# Mutations in a minibinder against an Asgard JAB1/MPN/MOV34 domain protein

Target sequence: MGKIKELRIKQSDVDKLLDWVDENAPIEACALLIGTIKRNIAYVDEVVLTPNVKPSSAEFKIDEELLGKIYLDAIENNKTVVGIFHSHPIGSYPSSIDIAYMEYNSHAVWLIRGHPRTEPMRGYQWVADEIVEVKLTITS

Starting binder sequence: VRLNFKSKAQARGFFRVLLRRYPGIEADERTVSPDRFAARLEERGASPRVREAGRQVVRRLRQ

A model of the two together, with the target as the first chain:
Amino acid sequence: MGKIKELRIKQSDVDKLLDWVDENAPIEACALLIGTIKRNIAYVDEVVLTPNVKPSSAEFKIDEELLGKIYLDAIENNKTVVGIFHSHPIGSYPSSIDIAYMEYNSHAVWLIRGHPRTEPMRGYQWVADEIVEVKLTITS
Amino acid sequence: VRLNFKSKAQARGFFRVLLRRYPGIEADERTVSPDRFAARLEERGASPRVREAGRQVVRRLRQ
């Protein structure tokens, strides 16, 4: 999978993610972004909110069978997981724990929500052993 | 279709989900081959995308 230039996500889906962060704080919230990639643009069609089964302010984990179901549902609907969302208590840059997992999820944009007053939500992708920022476009 | 499993546990989870969604397949995750599993999925009506996902998960389990 090549470099993703841009991720497009509806404001209503962003609002769902932000509400989910509030419901889980101070524990990291996580979710999967379902959609399609066309011409290196990721289009988010659906947000699937996922419980964090490793409650921590430093990492997250999604139940393996739930993750598998979400992947299979997407595949059967001619979609894919285009993004992996989670929240940080501080900063929107991937943590060292995130980086360790990003190599295995290089086809998806990592969408990270940091502290609300200091940083906007940011997207990142693992490309050729580098972390590259992905442009975020919030649509109506 | 491209699936990224960060662990064998994730791959195992997906494998079990496939067996539930396409019932009647007898497959041992430790011994089944990618092409053989894809053929059994095909017999159950799985799409080309699902069959390729089946190959990918079996390959990951065998690593």

The target is a JAB1/MPN/MOV34 metalloenzyme domain-containing protein from the Asgard group. The site centres on a target helix that presents L67, G68, Y71, L72 and I75 between the acidic E64 and E65 at one end and D73 and E76 at the other. Y101, Y104 and the loop from N105 to A108 lie alongside. The 63-residue binder lays its first helix against this surface, with further contacts from its N-terminal loop and third helix.

All structures and outcomes below are model predictions, and none has been tested experimentally. Each mutant is made from, and compared with, the best design so far, called the incumbent.

## R2H and A53G

The R2H/A53G mutant is predicted to bind about as well as the incumbent, the starting design. In the binder's N-terminal loop, R2 rests against target M1, whereas H2 contacts and hydrogen-bonds to target H107. In the third helix, G53 gives up alanine's marginal contact with target I75. The exchange appears roughly even, and neither mutation is kept.

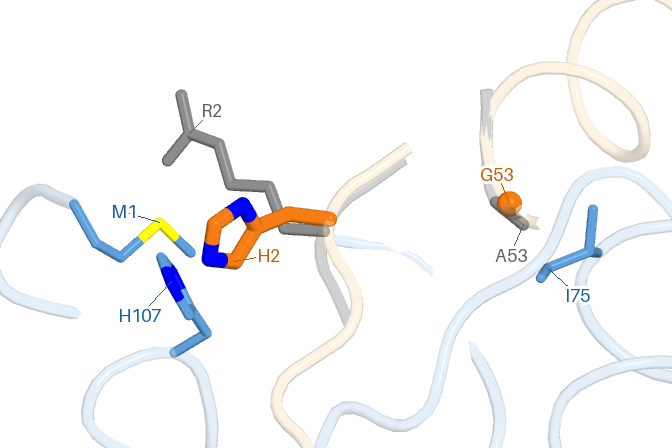
R2H and A53G near target M1, I75 and H107, with old side chains in gray, new ones in orange and target residues in blue. Each close-up shows one of several predicted models, with close polar atoms joined by dashes; some don't hold up in repeat predictions, and the text doesn't count them.

## N4M and V17Y

The N4M/V17Y change seems to hurt predicted binding severely. In the incumbent, loop residue N4 touches target Y104, while V17, in the first helix, nestles among target E65, G68, K69 and L72. The mutant has no reliably modelled placement. Because glycine lets a neighbouring helix approach closely, tyrosine may be too large opposite G68, though N4M could also contribute.

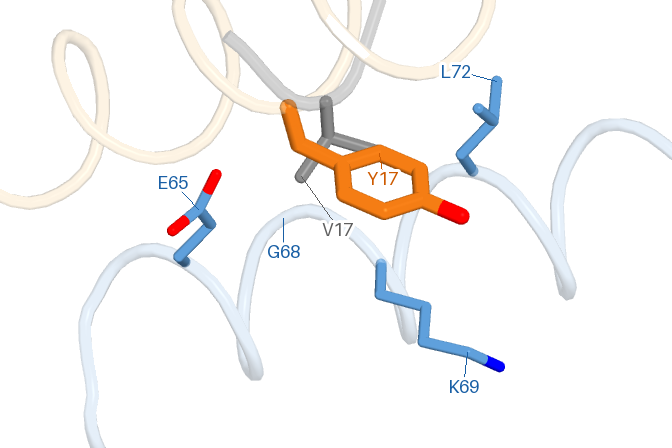
V17Y with target E65, G68, K69 and L72.

## F14L, V17A and R20K

With F14L, V17A and R20K, the modelled binder is likely looser than the incumbent. All three lie in the first helix. F14 covers target G68, Y71, L72 and I75, but leucine reaches only G68 and L72. A17 retains only G68, and K20 grazes target E65, where arginine forms a salt bridge. A thinner hydrophobic core and weaker charge pairing are both plausible causes.

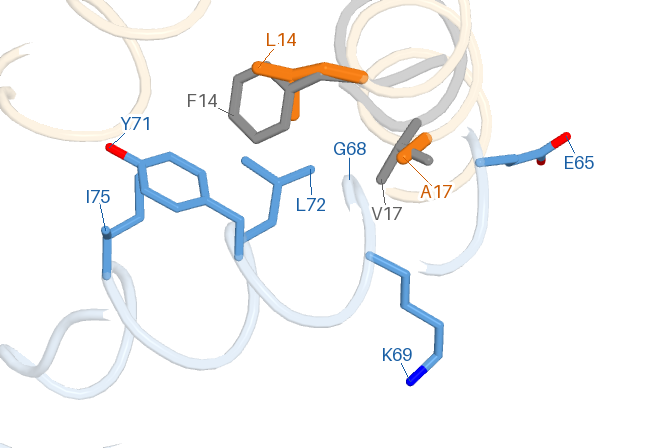
F14L and V17A with target E65, G68, K69, Y71, L72 and I75.

## F14Q and V17F

The predicted outcome of F14Q with V17F is a large loss of binding, and the mutant cannot be placed with confidence. Glutamine puts a polar amide where the binder's ring covers target Y71, L72 and I75, while phenylalanine adds bulk at the close approach to target G68. Moving the ring one turn along the helix apparently does not preserve its role.

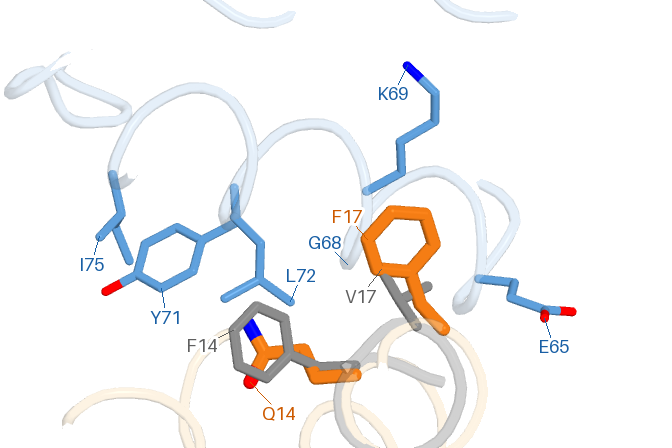
V17F and F14Q with target E65, G68, K69, Y71, L72 and I75.

## L3M and R49Y

Computationally, the binder carrying L3M and R49Y binds far less favorably than the incumbent. From the third helix, R49 hydrogen-bonds to the backbone of target I75 and K79 and lies against N78. Tyrosine only brushes I75 and N78, probably because it cannot replace arginine's spread of hydrogen-bond donors. In the binder's loop, M3 keeps leucine's contact with target Y71 but loses I75, so either mutation may be responsible.

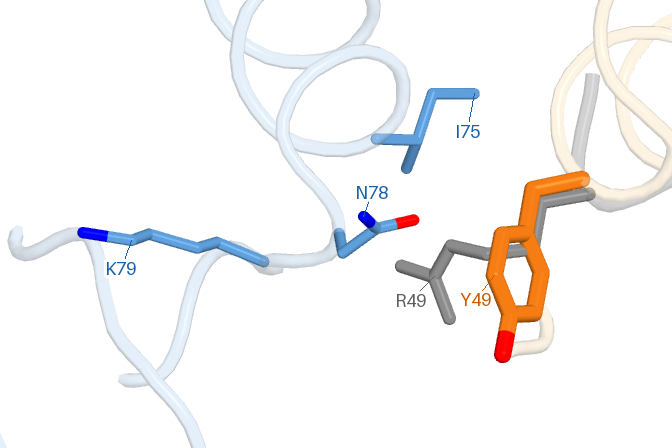
R49Y with target I75, N78 and K79.

## K6R and R20E

The K6R/R20E mutant is expected to bind about as well as the incumbent. Loop residue K6 touches target Y101; arginine keeps that contact, hydrogen-bonds to Y101 and also reaches Y104. Meanwhile, E20 loses the salt bridge to target E65 and only skims K69. A gain may be offsetting a loss, or both effects may be small. The starting design stays.

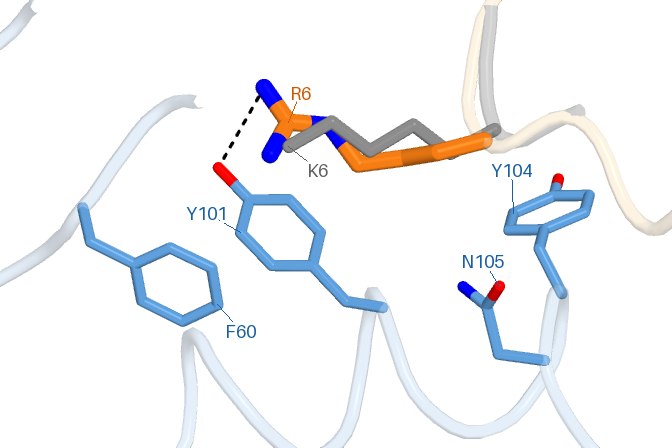
K6R with target F60, Y101, Y104 and N105.

## F14I and V17W

The F14I/V17W change seems highly damaging to predicted binding, and no dependable arrangement of the complex emerges. Isoleucine is hydrophobic but lacks the flat face that F14 spreads over target G68, Y71, L72 and I75. Tryptophan is the largest side chain that could confront G68. As with tyrosine and phenylalanine at binder position 17, crowding is a reasonable inference, although each comes with another mutation.

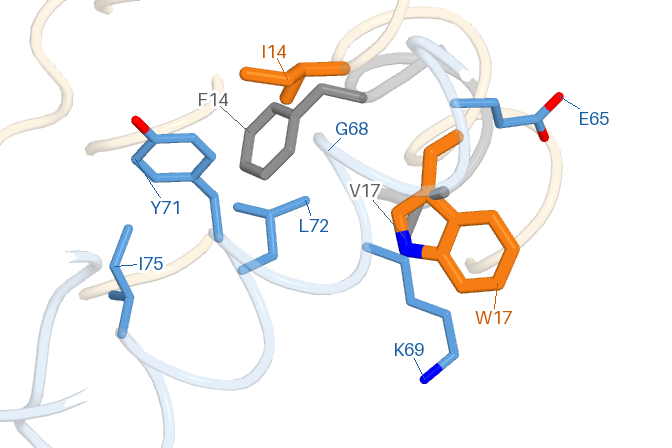
V17W and F14I with target E65, G68, K69, Y71, L72 and I75.

## K6R and Q10E

With K6R and Q10E, the modelled binder is likely tighter, and it becomes the incumbent. R6 now lies against target F60, Y101 and W110, an aromatic group suited to a flat, cationic guanidinium. In the first helix, E10 keeps glutamine's contact with target L67 but leaves the like-charged E64. The backbones of binder N4 and F5 gain hydrogen bonds to target Y71 and N105, respectively. K6R brings no predicted gain alongside R20E, so the credit here belongs to the pair.

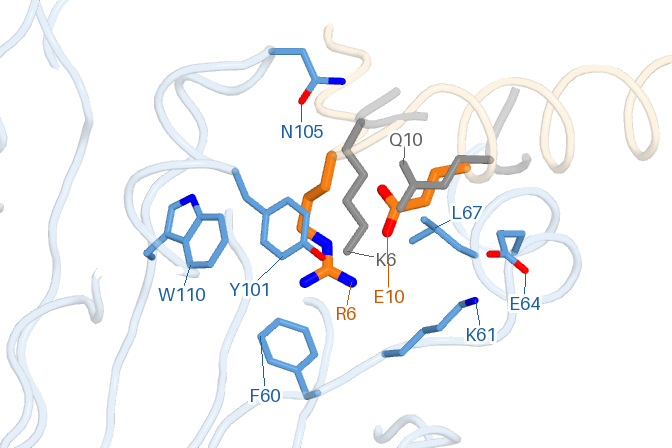
K6R and Q10E with target F60, K61, E64, L67, Y101, N105 and W110.

## V17D and A53N

The predicted outcome of V17D with A53N is a large loss of binding. The binder adopts a different pose, with D17 just reaching target S95 and N53 grazing target S96 and I99. In the original pose, aspartate would sit beside target E65 and L72, where charge repulsion and poor solvation probably disfavor it. N53 also brings a polar group near target I75.

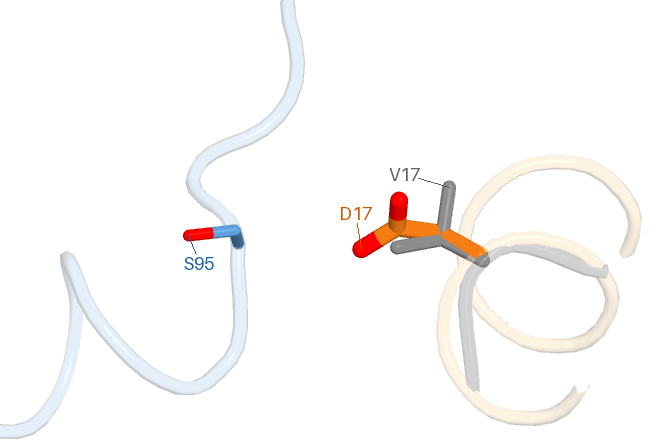
V17D with target S95, the old binder being laid onto the new pose.

## R2I, R6K and A9S

Computationally, the binder carrying R2I, R6K and A9S binds comparably to the incumbent, which is retained. I2 keeps the contact with target M1 and the backbone hydrogen bond to T80, and adds H107. K6 stays on target Y101 and gives up W110, meeting F60 through a hydrogen bond to its backbone. In the first helix, S9 turns alanine's contact with target E64 into a hydrogen bond. Lysine thus appears acceptable at position 6, at least in this company.

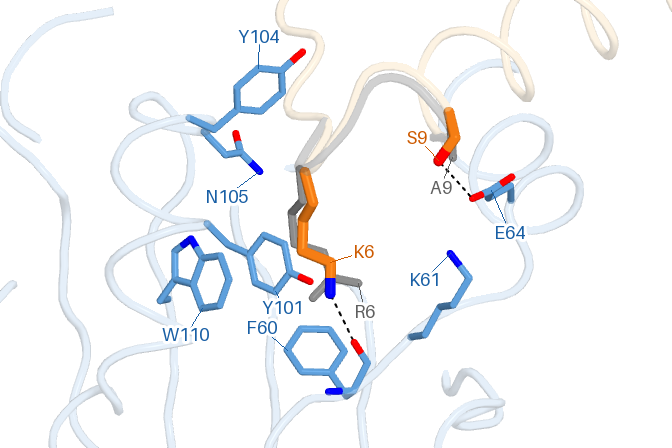
R6K and A9S with target F60, K61, E64, Y101, Y104, N105 and W110.

## S7G and F14K

The S7G/F14K mutant is predicted to bind far worse. Loop position 7 is only marginally in touch with target Y104 as either residue. K14, however, retains only Y71 of the target patch that phenylalanine covers. The pose shifts and the binder's first three residues lose contacts, although binder R16 gains a salt bridge to target E64. A charge on the hydrophobic patch is the likelier cause, with glycine's flexibility a possible addition.

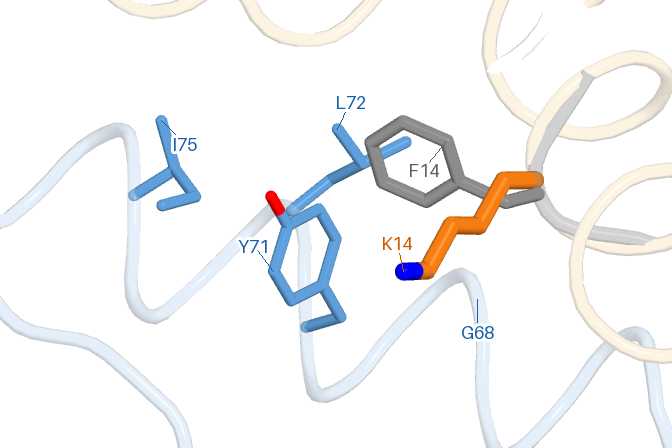
F14K with target G68, Y71, L72 and I75.

## V17K and R21L

The V17K/R21L change seems to hurt predicted binding greatly, leaving the binder without a credible placement. In the incumbent's first helix, R21 lies over target L72 and forms salt bridges with D73 and E76, which leucine cannot make. K17 would bring a long, charged chain into valine's compact seat beside target K69. Either could explain the loss.

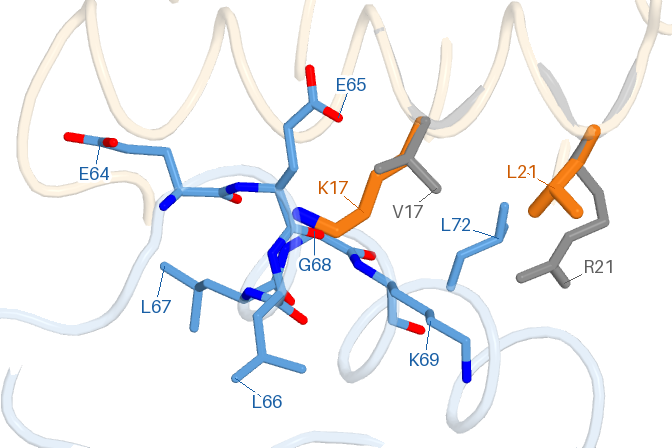
R21L and V17K, laid onto the earlier design's pose, with target E64, E65, L66, L67, G68, K69 and L72.

## R2Y and F37L

With R2Y and F37L, the modelled binder is likely tighter, and both mutations are carried forward. Y2 keeps arginine's contact with target M1 and also rests on I37 and T80, a largely nonpolar surface that suits a ring. Binder position 37, in the second helix, has no persistent target contact before or after. The contacts point to tyrosine, but an effect of L37 on the binder's fold cannot be excluded.

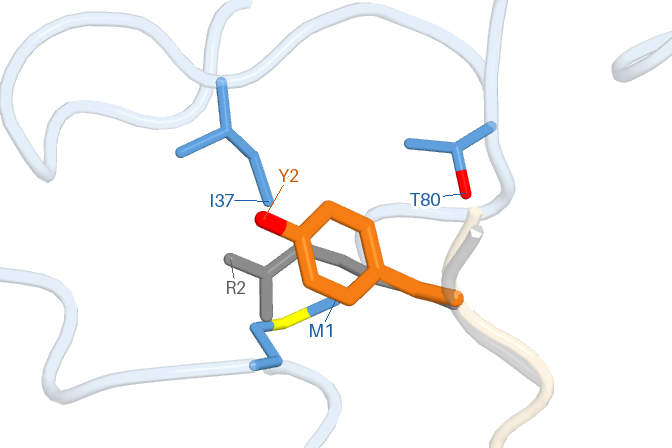
R2Y with target M1, I37 and T80.

## Y22Q, R60M and R62Q

The predicted outcome of Y22Q, R60M and R62Q is a gain in binding, making this mutant the incumbent. Their own contacts do not explain it. Loop residue Q22 loses tyrosine's hydrogen bond to target E76; in the third helix, M60 only grazes target Y104 and N105, and position 62 stays off the interface. Elsewhere, the backbones of binder L3 and N4 gain hydrogen bonds to target N105 and S106, respectively, and binder F5 meets target L67. The benefit may therefore be indirect, through a better-seated loop.

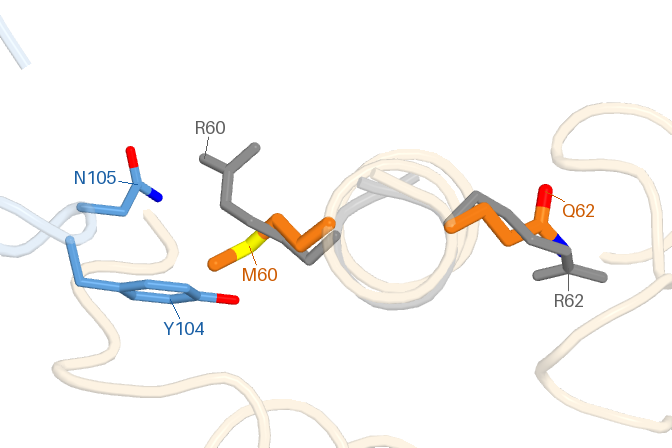
R60M and R62Q with target Y104 and N105.

## F5A and R6N

Computationally, the binder carrying F5A and R6N binds much less favorably than the incumbent. F5 lies on target L67 and Y71 and pairs its backbone with that of S106, whereas alanine holds no lasting contact. N6 leaves target F60, Y101 and W110 for Y104. The pose shifts, and binder V1 and Y2 lose contacts too, suggesting that the longer side chains help anchor the whole loop.

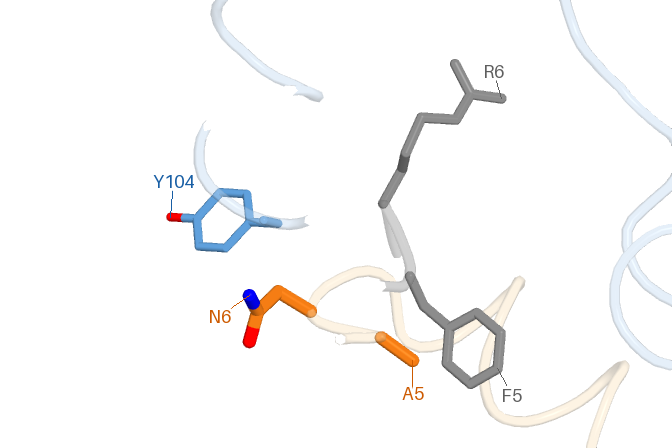
R6N and F5A with target Y104, the old binder being laid onto the new pose.

## L3G and R49Y

The L3G/R49Y mutant is predicted to bind far worse. G3 loses leucine's contact with target Y71 and its backbone hydrogen bond to N105, and neighbouring loop contacts lapse. Y49 again forfeits the hydrogen bonds to the backbone of target I75 and K79. Two large losses now share R49Y, which implicates it, but both also replace binder L3.

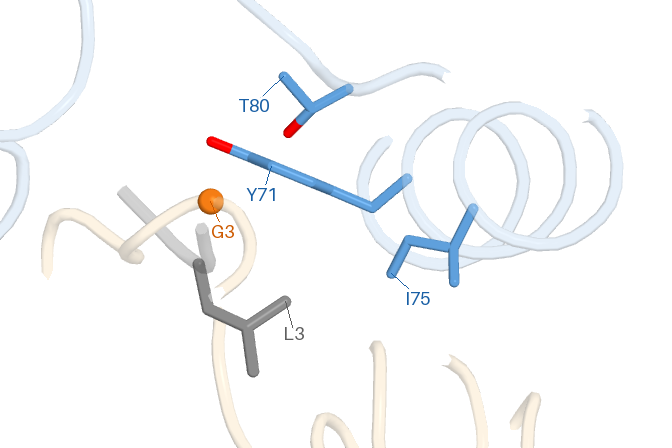
L3G with target Y71, I75 and T80.

## V17A and R20W

The V17A/R20W change seems to hurt predicted binding heavily. A17 still touches target G68 and K69 but loses E65, and W20 trades the salt bridge with E65 for no stable contact. Since R20E is tolerated alongside K6R, the missing bridge may not be the whole explanation. Alanine may underfill valine's seat, and tryptophan may be poorly suited to this charged edge.

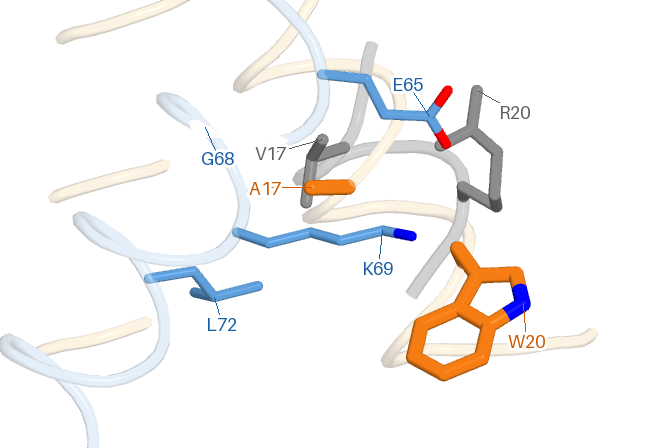
V17A and R20W with target E65, G68, K69 and L72.

## F5M and R6A

With F5M and R6A, the modelled binder is likely much looser than the incumbent. M5 keeps target Y71 but loses L67 and the backbone pairing with S106. A6 touches target Y101 and Y104 but not F60 or W110. Backbone hydrogen bonds from binder L3 and N4 to the target loop also disappear, again suggesting that these side chains hold the main chain in register.

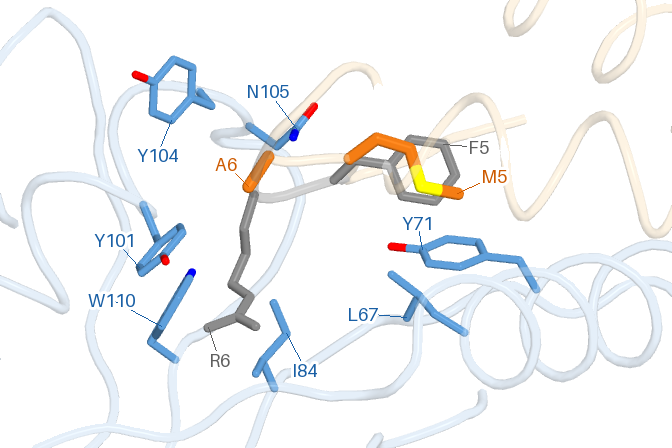
R6A and F5M with target L67, Y71, I84, Y101, Y104, N105 and W110.

## The resulting design and what the target favors

The best design overall carries R2Y, K6R, Q10E, Y22Q, F37L, R60M and R62Q. It is predicted to bind far better than the starting design, with a confidently modelled interface.

Final binder sequence: VYLNFRSKAEARGFFRVLLRRQPGIEADERTVSPDRLAARLEERGASPRVREAGRQVVRMLQQ

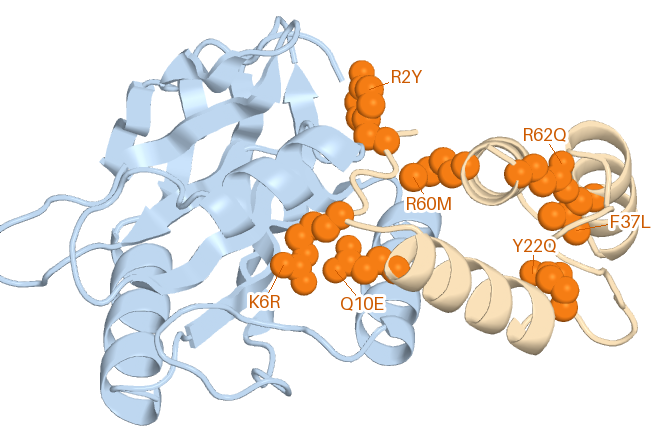
The whole final complex, with the target in pale blue, the binder in pale orange and side chains that differ from the start as orange spheres.

Because mutations are always combined, the preferences of single positions are inferences. At the core, the predictions favor phenylalanine at binder position 14, covering target G68, Y71, L72 and I75, and a compact valine at 17, opposite G68. Binder L18 and V50 complete the cover of target L72. At the edges, they favor arginine at 21 for target D73 and E76 and at 49 for the backbone of target I75 and K79. Binder R20 pairs with target E65 but appears less essential.

In the binder's N-terminal loop, the predictions favor tyrosine at 2 against target M1 and I37, leucine at 3 and phenylalanine at 5 against target Y71, and a long cationic side chain at 6 beside target Y101. Arginine there, accompanied by E10, also reaches target F60 and W110. These residues appear to support backbone hydrogen bonds to target N105 and S106.

The predictions disfavor mutants that remove the ring at binder position 14, put aromatic, charged or smaller residues at 17, replace F5 while shortening R6, or give up R21 or the combination of L3 and R49.